# Shaping a nanobody interface on a bacterial DUF977 family protein

A tyrosine on a short strand marks the site of interest on this bacterial DUF977 family protein. Arginines lie close to it, and a neighbouring helix presents a largely hydrophobic face.

The target sequence is: MANKSREQKQACVQAIIELTREKGRLTVKEACAELRMCRDTAGRYFQAAVRTGKVIRYGRLGLFRDLRATIDFDLQRFSHRKNPQHNEGMGEG

The starting nanobody (VHH) is: EVQLVESGGGLVQPGGSLRLSCAASGRTISTFILAWYRQAPGKGRELVAGISSGGGTVYADSVKGRFTISRDNAKNTLYLQMNSLRPEDTAVYYCAALDLGLGAGGGGGGDGKTYWGQGTLVTVSS

Modelled complex:
């Protein structure tokens, strides 16, 4: 894919930031689908978005709007998985 | 890995105060996001307060102005000061340490590995 102009790149990075803020969390897969870009391009733009300080990246979990969105996501994961620290290995009874 | 042990729970009258502590061992937690959650009987676990590695904080609306989260990285410990306690605050309180890997550039290596304590019971009753 040919490189976009500097203005086009800035617009894509800003779109990633805005989408992350609207959703609370944005994955590379979502960015590819919604912004019609390949994974390598999304990865570079995620890095650029993080450099602005307006979003936070946690590896494969994607971009997060802020601390609250990160914590809410973490809690939602554990609520869906029914108490991550309960002694379920002893549930063989 | 990381072991978390909560303390400071107990029985207190409405309007009272308690200070919860969460001591971490195994690893330094200075780079972790730390949080207090609570779970009342028959309810799901909910966020009470969180604190970033840089000291930024968030609070559930129900505890704003009454609870204060803090961390002491030198002691590898997380705190929750709870003032003006209400019966609705009755719950088991859990500390959590989220190793999400905030590094330079924000691209951490961790995929949400989260460590939990066993909980400490807070009962607010007249």
């Amino acid at each position: 894919m040919a490189n976009k102009s500097r203005e086009q790149k800035q617009a894509c990075v800003q779109a990633i930031i805005e989408l992350t803020r609207e959703k609370g969390r944005l994955t590379v897969k979502e960015a590819c689908a919604e912004l019609r870009m390949c994974r390598d391009t999304a990865g570079r733009y995620f890095q650029a978005a993080v450099r602005t300080g307006k979003v936070i990246r946690y590896g494969r979990l994607g971009l997060f709007r802020d601390l609250r969105a990160t914590i809410d996501f973490d809690l939602q994961r554990f609520s869906h998985r029914k108490n991550p620290q309960h002694n379920e290995g002893m549930g063989e009874g | 890995e990381v072991q978390l042990v909560e303390s400071g729970g107990g029985l207190v009258q409405p309007g009272g105060s308690l200070r919860l502590s969460c001591a971490a061992s195994g690893r330094t937690i200075s780079t972790f996001i730390l949080a207090w959650y609570r779970q009342a009987p028959g309810k799901g676990r909910e966020l009470v307060a969180g604190i970033s590695s840089g000291g930024g904080t968030v609070y559930a609306d129900s505890v704003k102005g009454r609870f204060t989260i803090s961390r002491d990285n030198a002691k590898n410990t997380l705190y929750l000061q709870m003032n003006s306690l209400r019966p609705e605050d009755t719950a088991v309180y859990y500390c959590a340490a989220l190793d999400l890997g905030l590094g330079a550039g924000g691209g951490g290596g961790g995929d949400g590995k989260t460590y939990w304590g066993q909980g400490t019971l807070v009962t607010v009753s007249s």

All structures and changes in binding described here come from computation rather than measurement. Numbering is sequential along each chain and follows no antibody scheme. Mutations always belong to the binder, and each variant is built on the incumbent, the best design so far, which stays in place unless surpassed.

## CDR1 and CDR3 around the tyrosine

The first variant combines Ile33→Tyr, Ile51→Phe and Asp111→Trp. Ile33 of CDR1 rests against target Tyr58, Leu67, Thr70 and Ile71; Ile51 of CDR2 grazes target Leu67; Asp111 of CDR3 forms a salt bridge with target Arg60. Judged against the incumbent, the variant's predicted hold is looser. No reliable binding geometry emerges; crowding and the lost charge pair are both plausible causes.

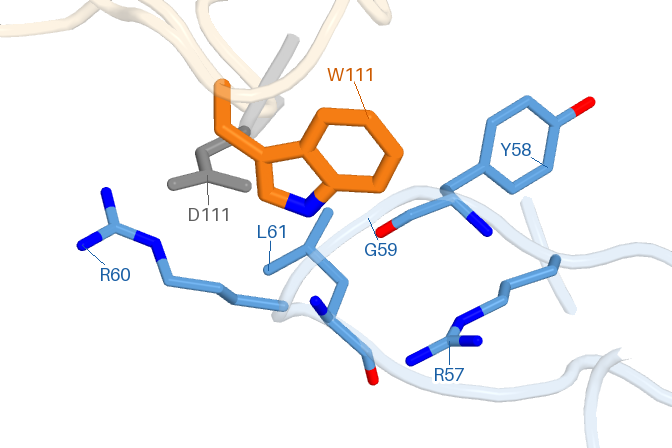
Asp111→Trp overlaid on the earlier pose, with the old side chain gray, the new one orange and target Arg57 to Leu61 blue. Here and below, any dashes link polar atoms that lie close in one sampled model; the discussion ignores those that don't recur across predictions.

Ile33→Leu alters the same CDR1 contact, while Leu102→Pro replaces a CDR3 side chain lying against target Tyr58. The computed consequence for complex formation is a loss. The binder's placement is uncertain, but altered branching or a constrained backbone could disturb packing around the tyrosine.

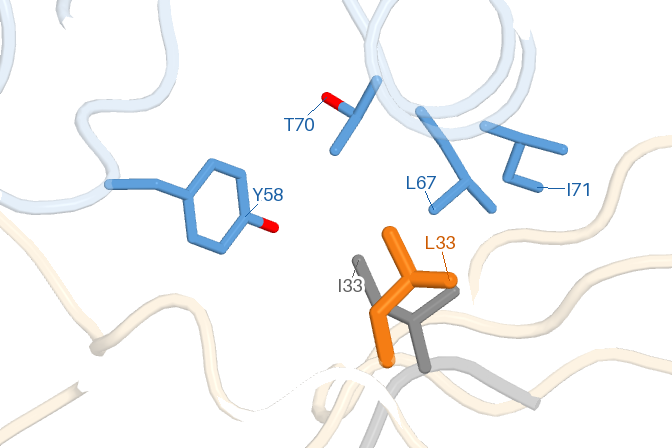
Ile33→Leu among target Tyr58, Leu67, Thr70 and Ile71.

Ile33→Tyr is next paired with Asp111→Asn, which neutralises the partner of target Arg60. Given these mutations, the variant is expected to fall short of the incumbent in binding. Its contacts are unresolved. Because asparagine preserves size, bulk at position 111 cannot explain this loss, leaving the missing charge or the larger residue 33 as suspects.

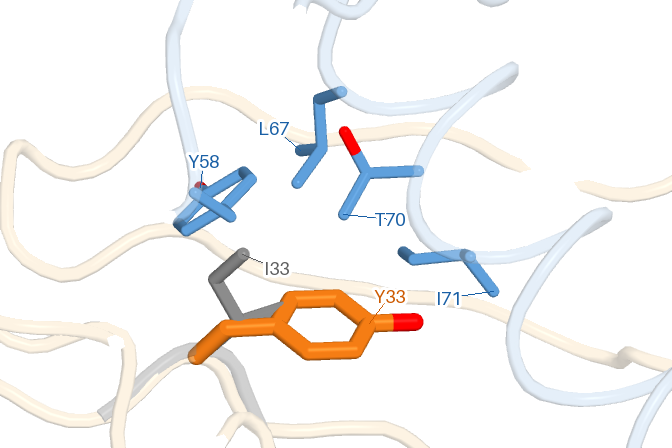
Ile33→Tyr overlaid on the earlier pose, beside target Tyr58, Leu67, Thr70 and Ile71.

## CDR2 and the helical face

Val58→Tyr enlarges a CDR2 residue touching target Leu67 and Arg68; Thr114→Lys replaces one that hydrogen-bonds to target Asp74 and meets target Phe78. In our computational screen, the pair is predicted to weaken binding. No dependable complex results, perhaps because lysine cannot reproduce threonine's short-reaching hydrogen bond, despite complementing the aspartate's charge.

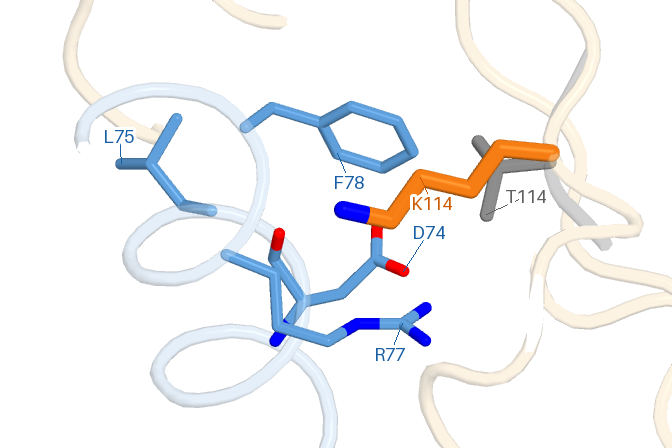
Thr114→Lys overlaid on the earlier pose, near target Asp74 and Phe78.

Val58→Leu revisits that helical contact alongside Gly106→Tyr and Gly108→Tyr. Binder Gly106 brushes target Val50, whereas binder Gly108 has no lasting partner. The modelled hold is looser than the incumbent's. The docking is uncertain; the aromatic substitutions may restrict the shapes available to CDR3.

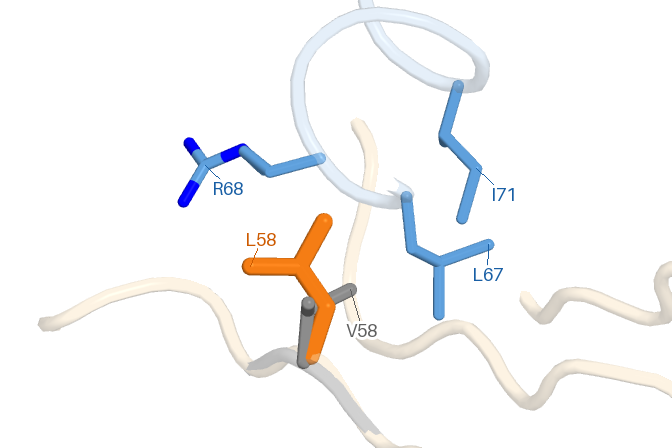
Val58→Leu overlaid on the earlier pose, beside target Leu67, Arg68 and Ile71.

Ile51→Trp, Gly108→Glu and Gly112→Val affect peripheral residues: the first skims target Leu67, the second makes no persistent contact, and the third just reaches target Arg77. The predicted effect on association is a loss. The complex is poorly defined, and such marginal contacts offer no explanation.

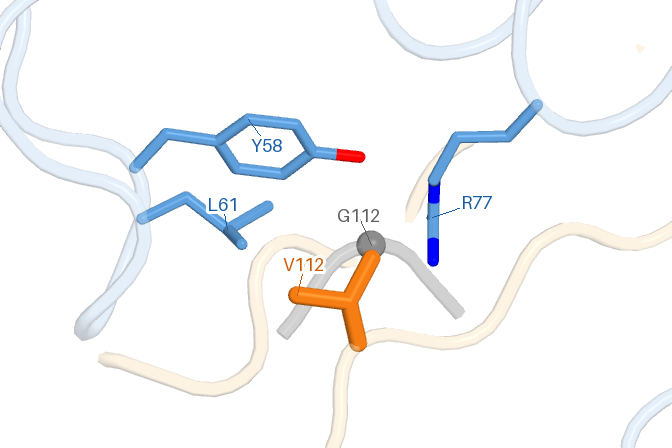
Gly112→Val near target Tyr58, Leu61 and Arg77.

Gly50→Glu, Ser52→Arg and Tyr59→Lys introduce charges into CDR2. The glycine lightly contacts target Leu67 and Ile71, the serine sits against target Leu67, and the tyrosine grazes target Arg68. This variant is expected to bind less well than the incumbent. It has no trustworthy placement, possibly because long, charged side chains are costly to bury against a hydrophobic patch.

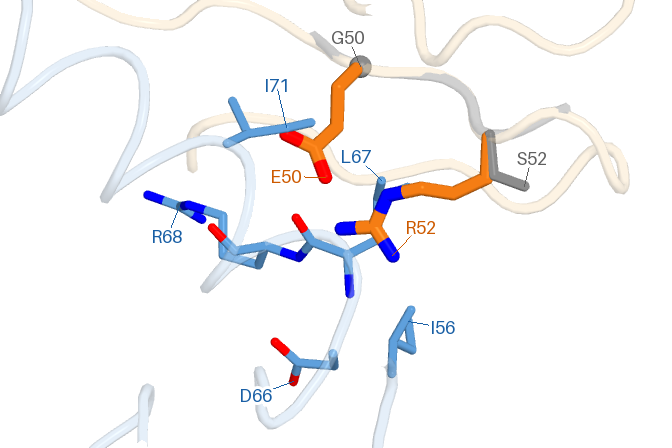
Ser52→Arg and Gly50→Glu overlaid on the earlier pose, near target Leu67, Arg68 and Ile71.

Ser52→Ile and Leu100→Phe enlarge residues resting on target Leu67 and Tyr58, respectively. Together they are predicted to weaken binding. No clear arrangement appears, suggesting that at least one position accommodates extra hydrophobic bulk poorly.

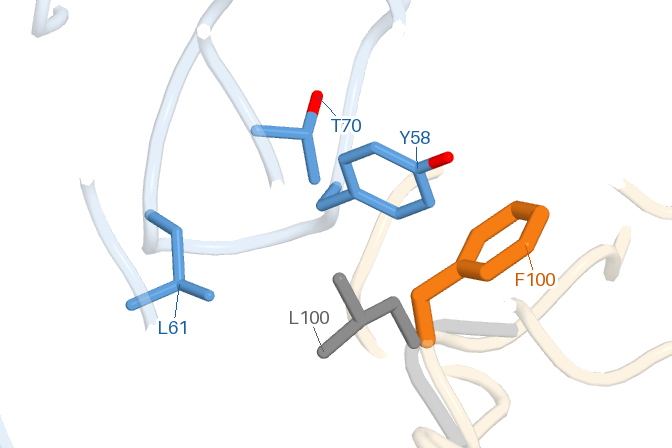
Leu100→Phe overlaid on the earlier pose, beside target Tyr58, Leu61 and Thr70.

## CDR3, the strand and the interface rim

Ala104→Pro, Gly109→Ile and Gly112→Pro all fall in CDR3, where only the last of these positions touches the target, faintly, at its Arg77. Judged against the incumbent, the predicted hold is firmer, and all three mutations are carried forward.

The binder shifts: its Ile109 meets target Arg57 and Arg60, its Pro112 settles against target Tyr58 and Leu61, and its Pro104 finds no regular partner. Backbone hydrogen bonds now join binder Leu100 to target Gly59 and binder Gly110 to target Arg60. Binder Thr114 gains a hydrogen bond to target Tyr58, which binder Leu102 leaves. Stiffening a glycine-rich loop probably lowers the cost of ordering it against the strand, although no single mutation can be credited.

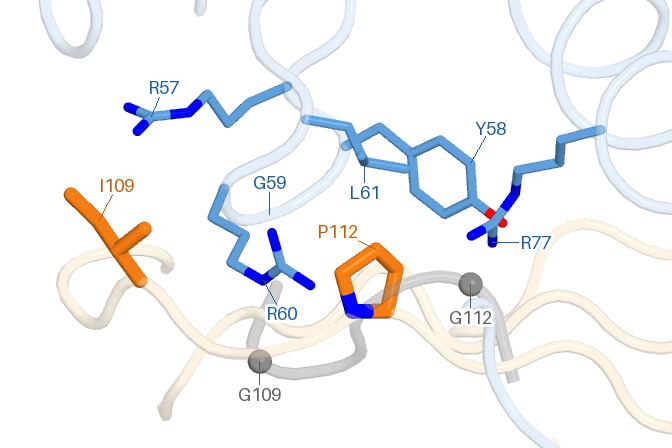
Gly112→Pro and Gly109→Ile beside target Arg57, Tyr58, Arg60 and Leu61.

Gly56→Asp and Gly107→Arg replace glycines that skim target Leu67 and Gln47, respectively. The computed consequence for binding is a gain, and both join the incumbent. Binder Asp56 retains the faint contact, while binder Arg107 has no stable partner, so the contacts leave the improvement unexplained.

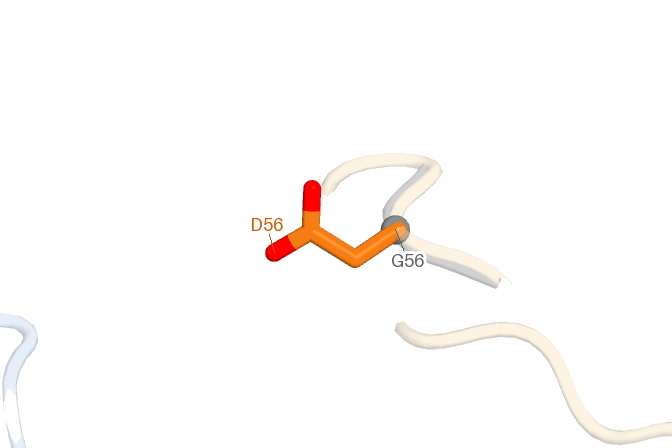
Gly56→Asp, with no target residue near enough to be drawn.

Asp99→Met changes a residue grazing target Tyr58, and Thr114→Met one that hydrogen-bonds to target Tyr58 and Asp74 and touches target Phe78. The variant is expected to fall far short of the incumbent in binding. Its geometry is unresolved. Losing the threonine hydroxyl is a likely contributor, consistent with the earlier lysine variant.

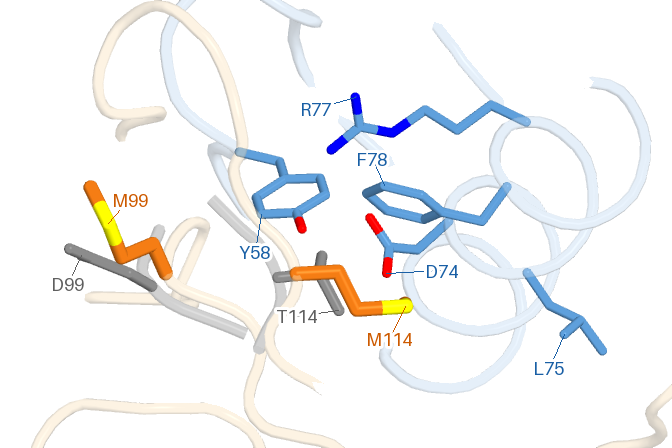
Thr114→Met and Asp99→Met overlaid on the earlier pose, near target Tyr58, Asp74 and Phe78.

Thr28→Pro alters a CDR1 residue without sustained contact, while Pro112→Gly removes the ring lying against target Tyr58 and Leu61. Our screen predicts much weaker binding. The binder cannot be placed reliably, plausibly because CDR3 loses both packing and rigidity, though the CDR1 proline may also contribute.

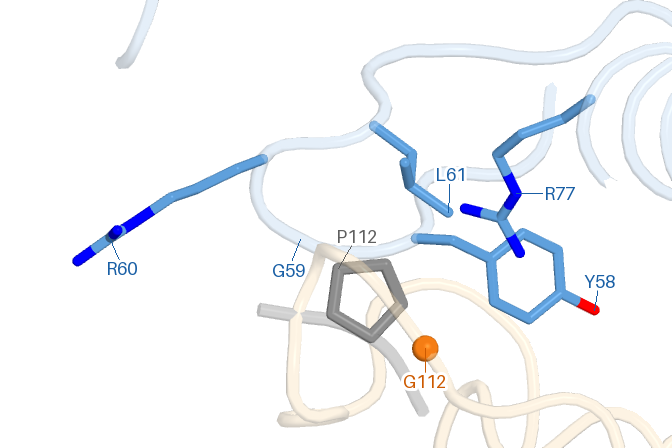
Pro112→Gly near target Tyr58, Leu61 and Arg77.

Gly50→Leu and Tyr59→Phe modify the light contacts with target Leu67, Ile71 and Arg68, and Leu102→Ile reshapes a side chain now resting on target Arg57. The modelled hold is far looser than the incumbent's. No convincing complex forms. Filling the space at position 50 is the largest chemical change, but its effect is not isolated.

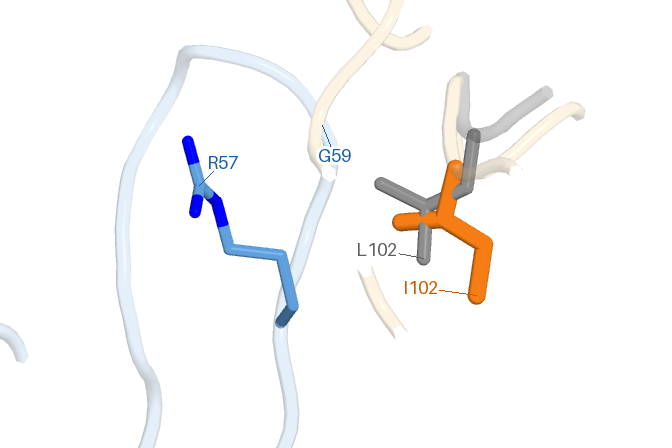
Leu102→Ile beside target Arg57 and Gly59.

Leu102→Gly, Ile109→Gly and Pro112→Gly strip side chains from CDR3. The leucine touches target Arg57; the isoleucine lies along target Arg57, Gly59 and Arg60, with a backbone hydrogen bond to the last; the proline meets target Tyr58 and Leu61. The predicted result for complex formation is a loss.

In a shifted pose, binder Gly102 grazes target Tyr58, binder Gly109 disengages, and the backbone of binder Gly112 hydrogen-bonds to target Arg77. Binder Ile33 and Leu100 gain contacts with target Tyr58 and Leu61, respectively, but binder Tyr37, Arg45 and Leu98 lose theirs with target Ile71, Leu75 and Tyr58. The loop's side chains thus appear to help position the framework as well.

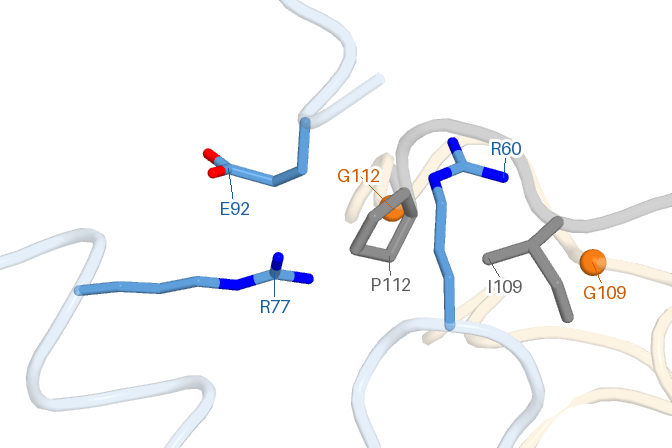
Pro112→Gly and Ile109→Gly, with the old binder overlaid on the new pose, near target Arg60, Arg77 and Glu92.

## Across the helix and strand

Gly50→Arg and Tyr59→Thr again replace the residues that brush target Leu67, Ile71 and Arg68. Given this pair, binding is expected to fall well below the incumbent's. The placement is indeterminate; arginine may be too large and too polar for this hydrophobic patch.

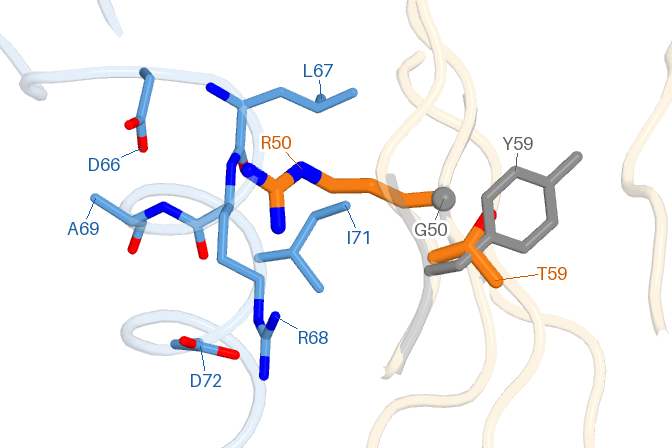
Gly50→Arg and Tyr59→Thr overlaid on the earlier pose, near target Leu67, Arg68 and Ile71.

Phe32→Asp and Gly108→Ala change residues with no consistent target contact. They are predicted to strengthen binding, and both are retained. Binder Asp32 remains unengaged, binder Ala108 nestles against target Gly59, and the backbone of binder Gly106 hydrogen-bonds to target Arg57. Binder Ile109 gives up its packing with target Arg57, Gly59 and Arg60. A methyl group may suit the surface left open by the target glycine, although the two mutations are not tested separately.

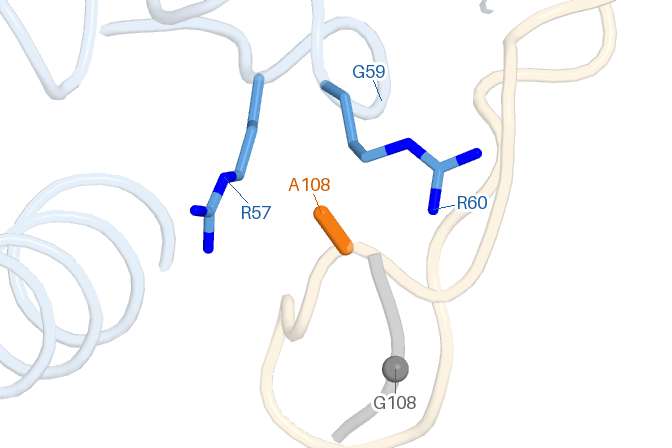
Gly108→Ala, with the old binder overlaid on the new pose, beside target Arg57, Gly59 and Arg60.

Gly50→Leu, at the faint contact with target Leu67 and Ile71, accompanies Leu98→Arg, which replaces a side chain against target Tyr58 and Asp74. Judged against the incumbent, the predicted hold is far looser.

Binder Leu50 does fit against target Leu67 and Ile71. Binder Arg98 forms a salt bridge with target Asp74, hydrogen-bonds to target Tyr58 and Thr70, and reaches target Ile71. However, binder Ile33 loses target Thr70 and Ile71, and binder Ser52 loses target Leu67. The larger residues seem to displace established packing, and the new polar bonds may not repay the cost of desolvating arginine.

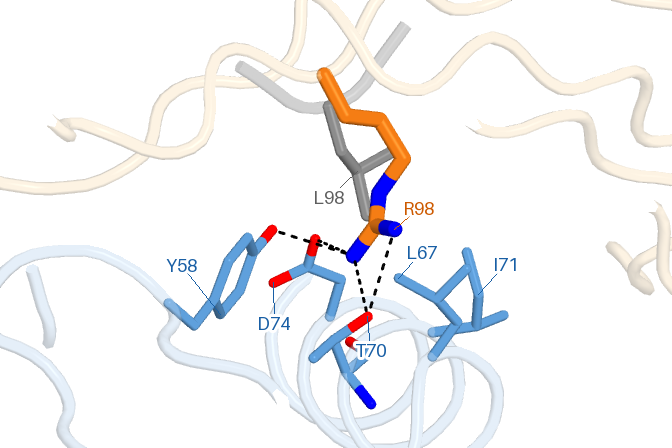
Leu98→Arg among target Tyr58, Leu67, Thr70, Ile71 and Asp74.

## The interface as a whole

The best design carries Phe32→Asp, Gly56→Asp, Ala104→Pro, Gly107→Arg, Gly108→Ala, Gly109→Ile and Gly112→Pro. It is predicted to bind far better than the starting nanobody, and its interface is modelled with moderate confidence.

Its sequence is: EVQLVESGGGLVQPGGSLRLSCAASGRTISTDILAWYRQAPGKGRELVAGISSGGDTVYADSVKGRFTISRDNAKNTLYLQMNSLRPEDTAVYYCAALDLGLGPGGRAIGDPKTYWGQGTLVTVSS

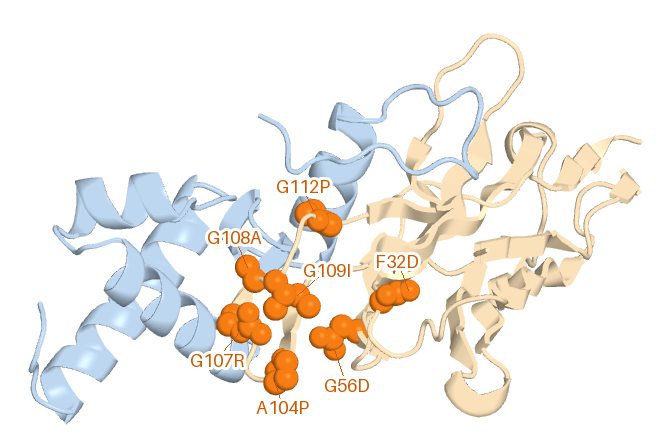
The final complex, with the target pale blue, the binder pale orange and side chains differing from the start as orange spheres.

Over the target helix, comprising Leu67, Arg68, Thr70, Ile71 and Leu75, the predictions favor keeping the binder's original surface: aliphatic Ile33 and Val58, small Gly50 and Ser52, and framework Tyr37 and Leu47, the last two untested by mutation. Around target Tyr58 they favor the binder's nonpolar Leu98, Leu100 and Pro112, with its Thr114 hydroxyl bonding to target Tyr58 and Asp74. Along the strand they favor a partly stiffened CDR3 that offers backbone hydrogen bonds, Leu102 against target Arg57, a small Ala108 against target Gly59, and an acidic Asp111 for nearby target Arg60.

Because every variant combines mutations, these assignments remain inferences. Taken together, the predictions argue against adding bulk or charge where the binder packs closely on the helix, removing the polar groups at binder positions 111 and 114, or returning CDR3 contact residues to glycine.